Side-chain swaps in a nanobody against an ABM domain-containing protein

Target, an ABM domain-containing protein: MLHVPAYITAKPGMREAVLREFRANMPDVHAEEDCIEYVPVVDLPAFGPSQTELGPDTFVVVEKWASPEALRAHAVAPHMRAYSEGTADMIETRVIHVLSPL

Starting nanobody, numbered sequentially along its chain: QLQLVESGGGLVQAGGSMRLSCAASGTLDIVLMGWHRQAPGKQRELVARIKDGRTLYDDSVKGRFTISRDNTKNTVYLQMNSLKVEDTAVYYCAALVRPDPDNPYRYAKYWGQGTQVTVSS

Folding the sequences together gives this model.
Amino acid sequence: MLHVPAYITAKPGMREAVLREFRANMPDVHAEEDCIEYVPVVDLPAFGPSQTELGPDTFVVVEKWASPEALRAHAVAPHMRAYSEGTADMIETRVIHVLSPL
Amino acid sequence: QLQLVESGGGLVQAGGSMRLSCAASGTLDIVLMGWHRQAPGKQRELVARIKDGRTLYDDSVKGRFTISRDNTKNTVYLQMNSLKVEDTAVYYCAALVRPDPDNPYRYAKYWGQGTQVTVSS
């Protein structure tokens, strides 16, 4: 079981365009055999002062994968290549952590 | 829930053709249908899938295999041409559904029982 928070920062004004492509790709990711969780999340509005905000250009993908092998297979899947090519000009940075639960 | 019934497998000579069918029964919203295969001692791998009329193929079958879907019958087909011994595997139909109309981010996967395809030289 792996936990993967992926911080995706779009170029200014482009987050919704990236999310549109992300959502179109979600069925293909969820069809992967060992995908357990794969969901985009954004700031909860007006939560309060304890929240450190991601900002309007960032979304996080909350992922769970059964194994490192599953995550590696995901990274090279044809639908991921197509998604990456279609969004490359819209994304500024990606920060990905591959985490093991304690 | 959803049931998937594959048919059309069997023995075929190299260079030959075969058509697999998979019928889905149930009332769930089917987002995606596809075919996977598992050769002896290997992990199950994607062969082809169709989503909103758009197809995706593994590189090893591109140009030889064609996936199509009849939405009126909830049936997906895999036309396999120019078959090679390396195509020998158990072929599984797969469907991805949205089980909860109130949660567009939740999916469920369903698998058929598999059908054997054997390509002899």

All structures and binding outcomes here were predicted, not measured.

Design 1, P104L+K109Q, probably made no difference to predicted binding. In the binder's CDR3, K109 had hydrogen-bonded to the backbone of target H30, E32 and E33, where a helix ends. Q109 bonded to the backbone of target A31 instead, perhaps compensating. Binder position 104 made no lasting contact in either form. The starting nanobody remained the working design.

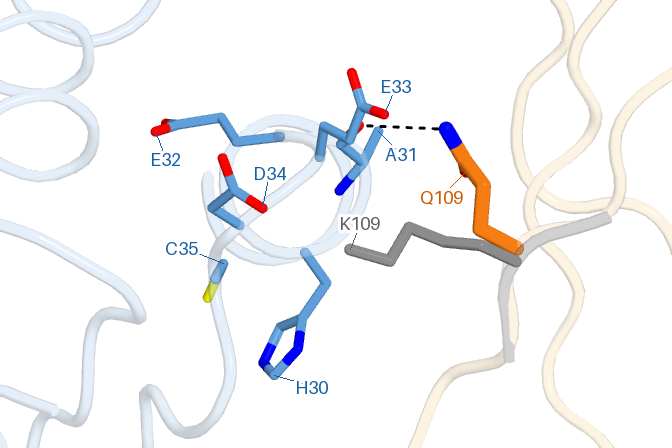
K109Q beside target H30 to C35, with the old side chain gray, the new one orange and target residues blue. In every panel, a dashed line is a polar contact in that particular model; the text follows the consensus of the predictions, so the two can differ.

Design 2 was Y107F+K109E, and its predicted affinity seemed far lower than the working design's. Binder Y107 had rested against target P27 and H30, but the variant could not be placed reliably. A glutamate at binder 109 may have been repelled by the target's backbone carbonyls and acidic E32 and E33.

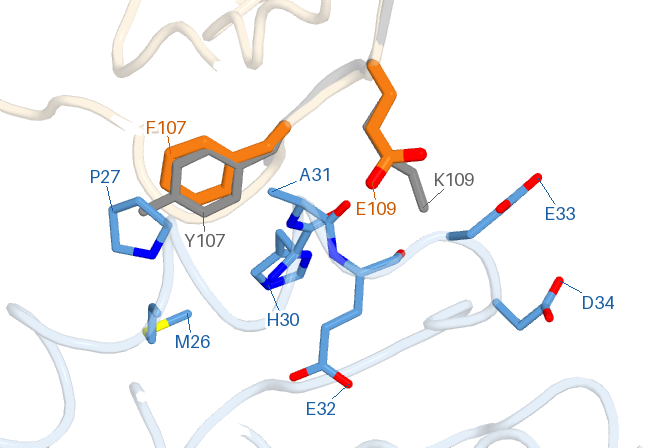
Y107F+K109E laid onto the earlier pose, near target M26, P27 and H30 to D34.

With L28F+L32F introduced in design 3, binding was expected to weaken. In CDR1, binder L32 had touched target P27, D28 and A31, whereas F32 lost P27. Binder K109 also lost its bond to the target E33 backbone. Binder position 28 stayed off the interface, so a poorly fitting ring at 32 was the likelier cause.

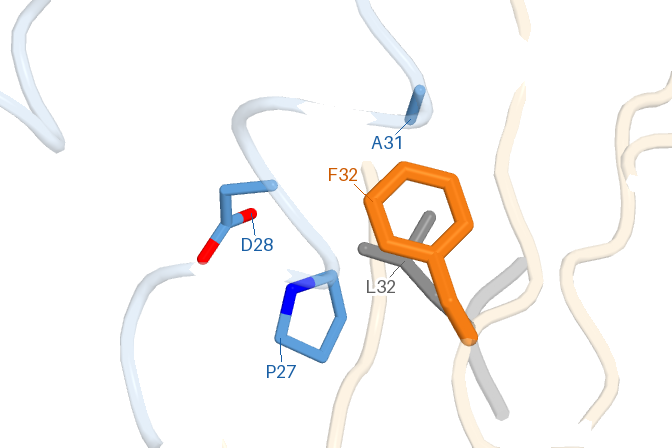
L32F beside target P27, D28 and A31.

For design 4, the model suggested that V31Y+K109N left affinity far lower than before. No dependable complex emerged. Tyrosine may have been too bulky where binder V31 met target P27, or asparagine too short to replace the lysine's backbone bonds.

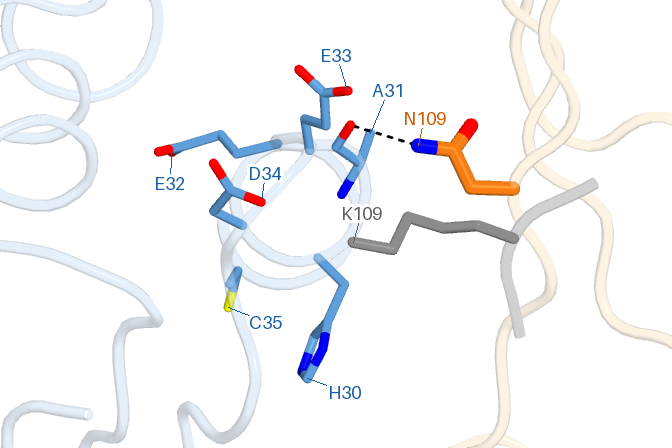
K109N beside target H30 to C35.

Design 5, L56T+P104Y, probably impaired modelled binding. In CDR2, binder L56 had lain against target P78 and H79, and the smaller, polar threonine held neither. Binder K109 again lost its bond to target E33. New contacts from binder Y104, H36 and R49 to target R23, E33 and A31, respectively, apparently did not compensate.

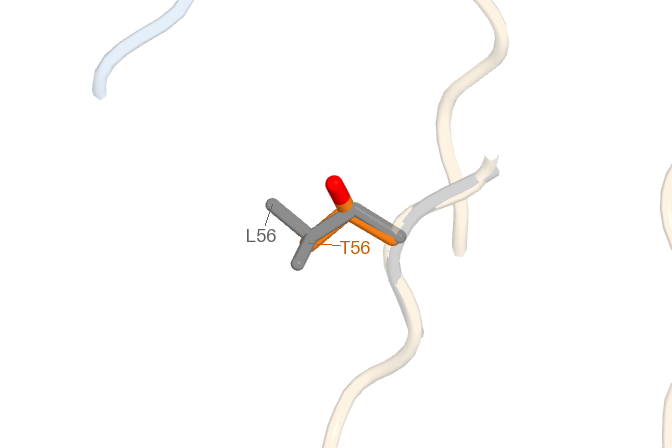
L56T with the old binder laid onto the new pose, and no target residue close enough to draw.

Design 6 was Y107F+K109L, and its computed affinity appeared higher than the working design's. Binder F107 kept target P27 and H30 and added M26, a nonpolar partner suited to a ring without a hydroxyl. Binder L109 gave up the backbone bonds but still touched target A31. Design 2 differed only in having E109, which tied that earlier loss to the glutamate. Both swaps were carried forward.

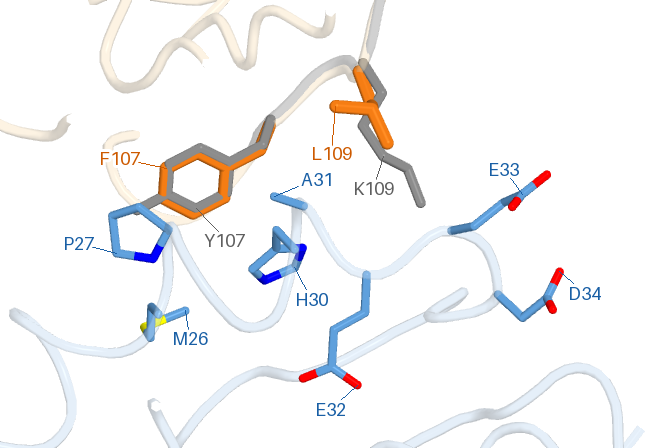
Y107F+K109L beside target M26, P27 and H30 to D34.

With L96V+A108L introduced in design 7, binding was predicted to improve. Binder V96 retained the leucine's contacts with target P27 and H30 and gained A31, which binder L32 released. The shorter side chain may have sat more comfortably against the helix. Binder L108 made no consistent contact, though an indirect contribution remained possible. This became the working design.

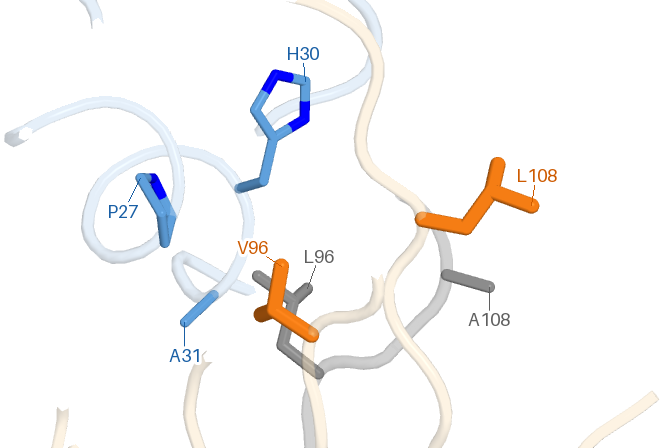
L96V+A108L with target P27, H30 and A31.

For design 8, the model suggested that Y105V+L109S left affinity lower than before. Binder Y105 had hydrogen-bonded to target R23 and lain across R23, M26 and P40, while valine reached only M26. Binder S109 traded contact with target A31 for a bond to the H30 backbone. Elsewhere, binder D59 gained a salt bridge to target R81, and binder W111 lost target E33. Losing the tyrosine's broad coverage was a plausible cause.

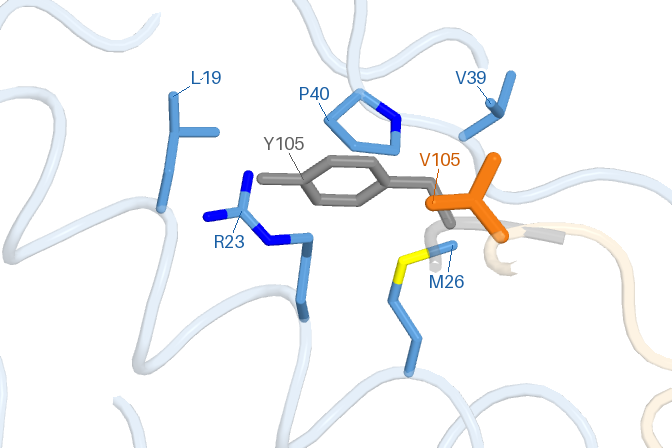
Y105V beside target L19, R23, M26, V39 and P40.

Design 9, V96L+F107Y, probably impaired predicted binding severely. The swaps restored starting residues whose replacements had added contacts with target A31 and M26. No convincing binding arrangement was found, and the known contacts did not explain so large a drop.

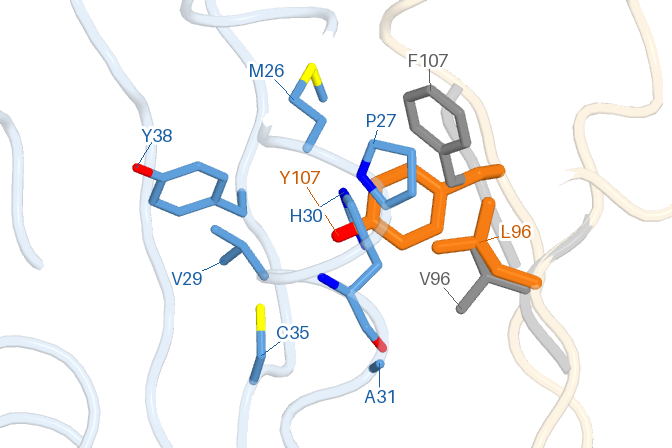
V96L+F107Y laid onto the earlier pose, near target M26, P27, H30 and A31.

Design 10 was L32K+L109Y, and its modelled affinity seemed much lower than the working design's. Its position on the target was uncertain. Lysine brought a charge where binder L32 had nestled against target P27 and D28, and tyrosine brought a rigid ring where binder L109 met target A31. Either could have spoiled the fit.

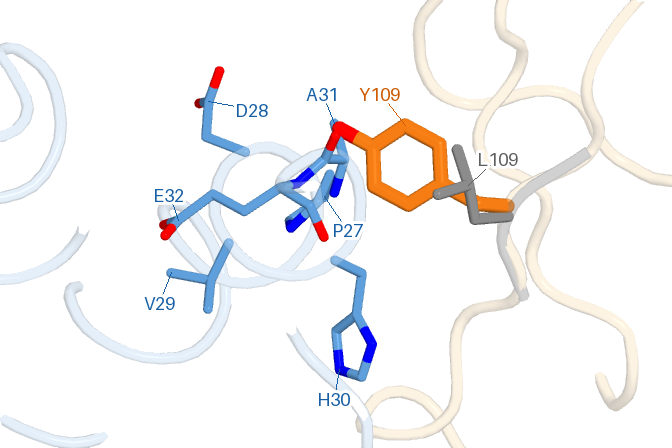
L109Y laid onto the earlier pose, near target P27 to E32.

With F107I+L109Y introduced in design 11, binding was expected to weaken sharply. Again there was no trustworthy complex. Isoleucine removed the binder's flat ring from target M26, P27 and H30. Y109 had now featured in two large losses, which made it suspect without isolating it.

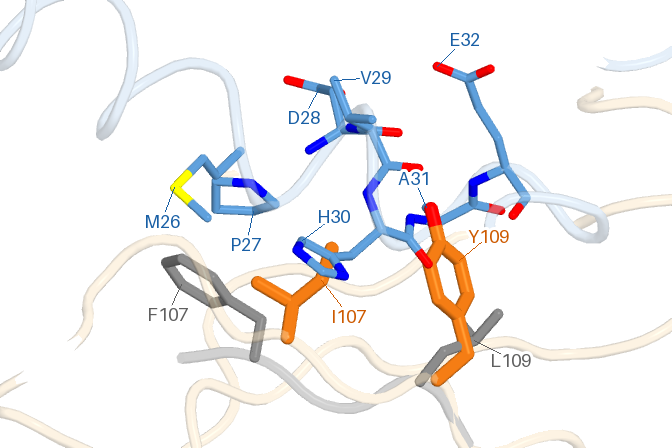
F107I+L109Y laid onto the earlier pose, near target M26 to E32.

For design 12, the model suggested that L32V+Y105F left affinity far lower than before. Binder V32 kept target P27 but no longer reached D28. Binder F105 stayed against target R23 and M26, but lost P40 and the hydrogen bond to R23. Both conservative swaps shortened a side chain, and the lost reach may have mattered at either site.

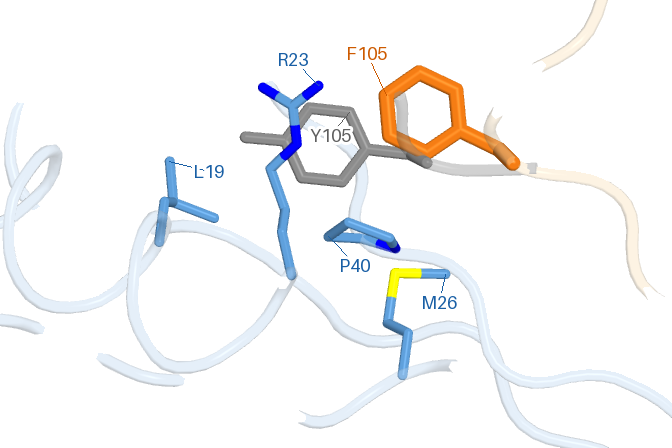
Y105F beside target L19, R23, M26 and P40.

Design 13, L32I+Y105D, probably made little difference to computed binding. Binder I32 preserved the contacts with target P27 and D28. Binder D105 lost target P40 but kept M26 and formed a salt bridge with R23. That pairing may have offset the losses, which included the close contact of binder K51 with target P27 and of binder V96 with target H30. Neither swap was kept.

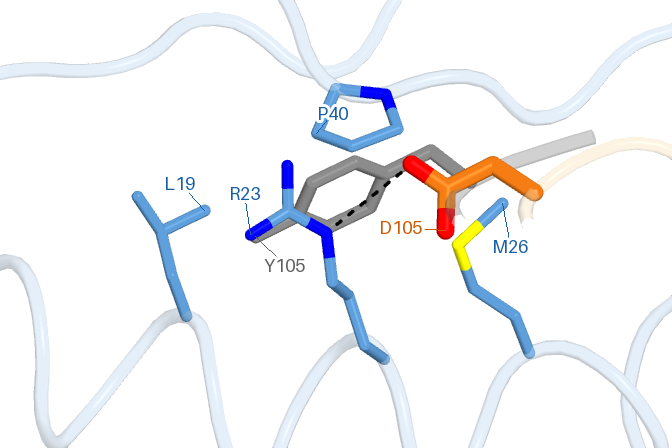
Y105D beside target L19, R23, M26 and P40.

Design 14 was L56F+L109R, and its predicted affinity appeared higher than the working design's. Binder L109 had touched only target A31. R109 hydrogen-bonded to the backbone of target H30, E32 and E33 and lay along H30, A31 and E33. A long, positive side chain plausibly suited the exposed carbonyls at the helix end. Binder F56 met target P78 as leucine had, so the contacts pointed to arginine, although the swaps were not separated. Both entered the working design.

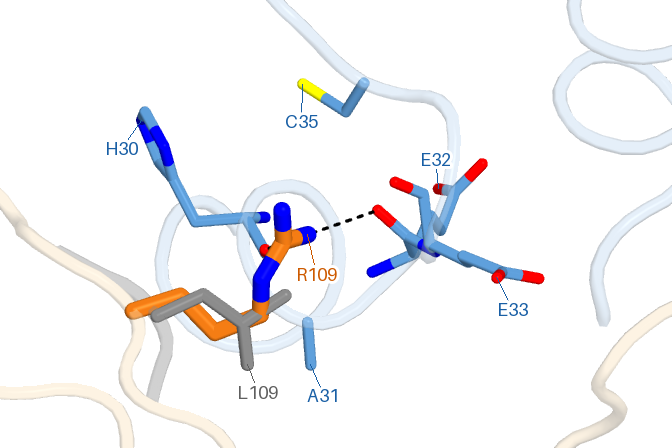
L109R beside target H30, A31, E32, E33 and C35.

With Y105V+F107V introduced in design 15, binding was predicted to weaken greatly. The binder's two rings had together covered target L19, R23, M26, P27, H30 and P40. The variant found no reliable placement, presumably because valines were too small to span that surface.

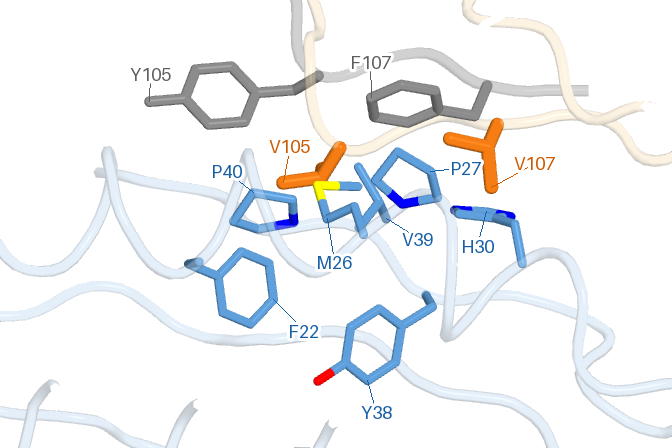
Y105V+F107V laid onto the earlier pose, near target M26, P27, H30 and P40.

For design 16, the model suggested that F56L+F107Y left affinity much lower than before. Binder L56 touched target P78 and regained H79, while binder Y107 met target M26, P27 and H30 just as phenylalanine had. Binder K51 sat less snugly against target D28. These small shifts did not explain the size of the drop, though a hydroxyl at binder 107 may have been costly to bury.

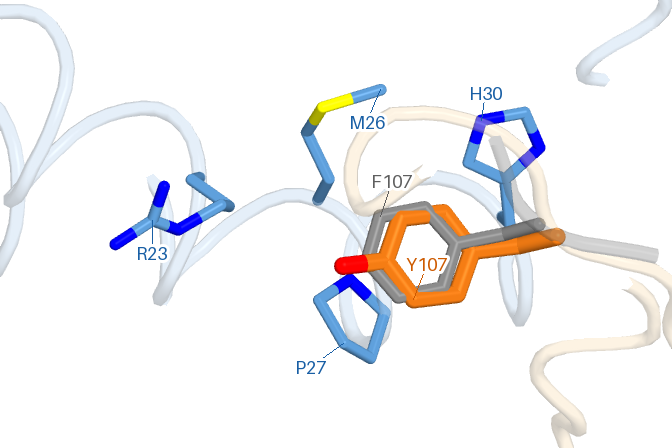
F107Y beside target R23, M26, P27 and H30.

Design 17, V31I+F107I, probably impaired modelled binding badly. The complex was too uncertain to read contacts from. As in design 11, the binder lost its ring at 107, again suggesting a preference for an aromatic face there. Extra bulk at binder 31, beside target P27, could also have contributed.

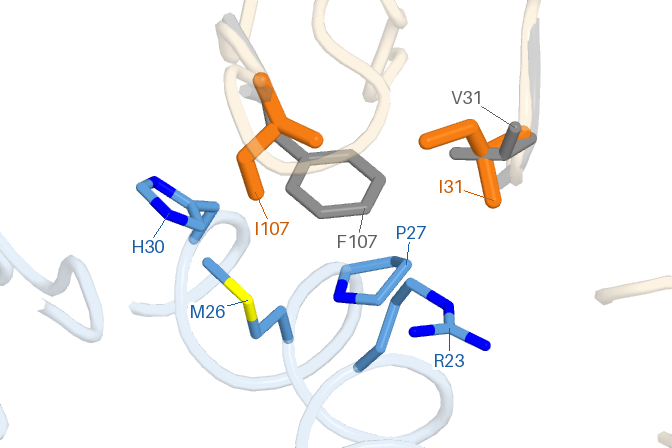
V31I+F107I laid onto the earlier pose, near target R23, M26, P27 and H30.

Design 18 was V96L+D102S, and its computed affinity seemed far lower than the working design's. Binder L96 lost target A31, while position 102 stayed clear of the target. Binder L32 and F56 lost target D28 and P78, respectively. Target E33 lost its backbone bond from binder R109 and gained hydrogen bonds with binder H36 and the L46 backbone. Such scattered changes suggested that the larger leucine had shifted the whole binder, though an effect of S102 on the loop was not excluded.

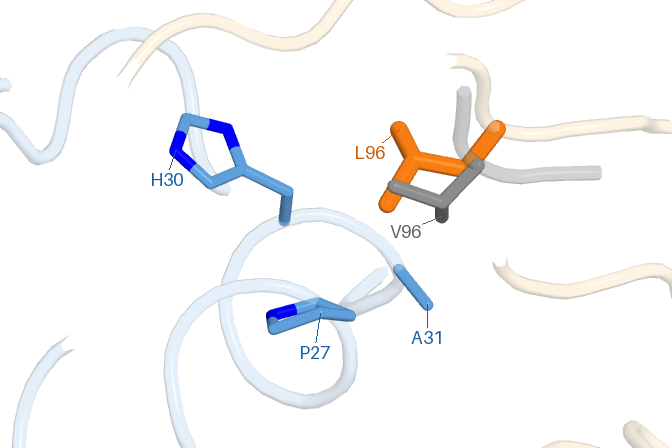
V96L beside target P27, H30 and A31.

Design 14 was the best overall, with predicted binding far better than the start. It carried L56F+L96V+Y107F+A108L+K109R.

Final sequence: QLQLVESGGGLVQAGGSMRLSCAASGTLDIVLMGWHRQAPGKQRELVARIKDGRTFYDDSVKGRFTISRDNTKNTVYLQMNSLKVEDTAVYYCAAVVRPDPDNPYRFLRYWGQGTQVTVSS

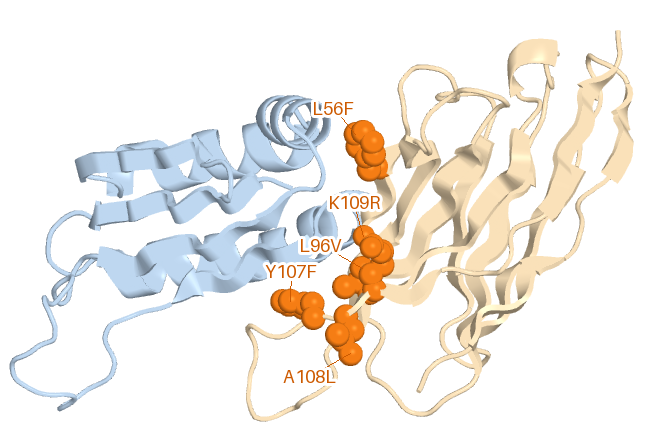
The whole final complex, with the target pale blue, the binder pale orange and side chains that differ from the start as orange spheres.

The predictions favored a binder that covered the target helix around M26, P27, H30 and A31 with closely fitting nonpolar side chains: valine at 31, leucine or perhaps isoleucine at 32, a compact valine at 96 and phenylalanine at 107. Around that core, they favored arginine at binder 109 for the backbone at the helix end, and a large hydrophobic residue at binder 56 for target P78. Binder 105 fared best with a polar partner for target R23, either tyrosine, which also covered L19, M26 and P40, or possibly aspartate. Salt bridges from binder R49 and K51 to target D28, and from binder R44 to target E33, were present at start and finish but were never tested by a swap.

The predictions disfavored glutamate at binder 109 most clearly. With less certainty, because swaps came in pairs, they also disfavored tyrosine or short polar residues at 109, losing the ring or restoring the hydroxyl at 107, valine or phenylalanine at 105, leucine at 96, threonine at 56, added bulk at 31, and changes of size or charge at 32.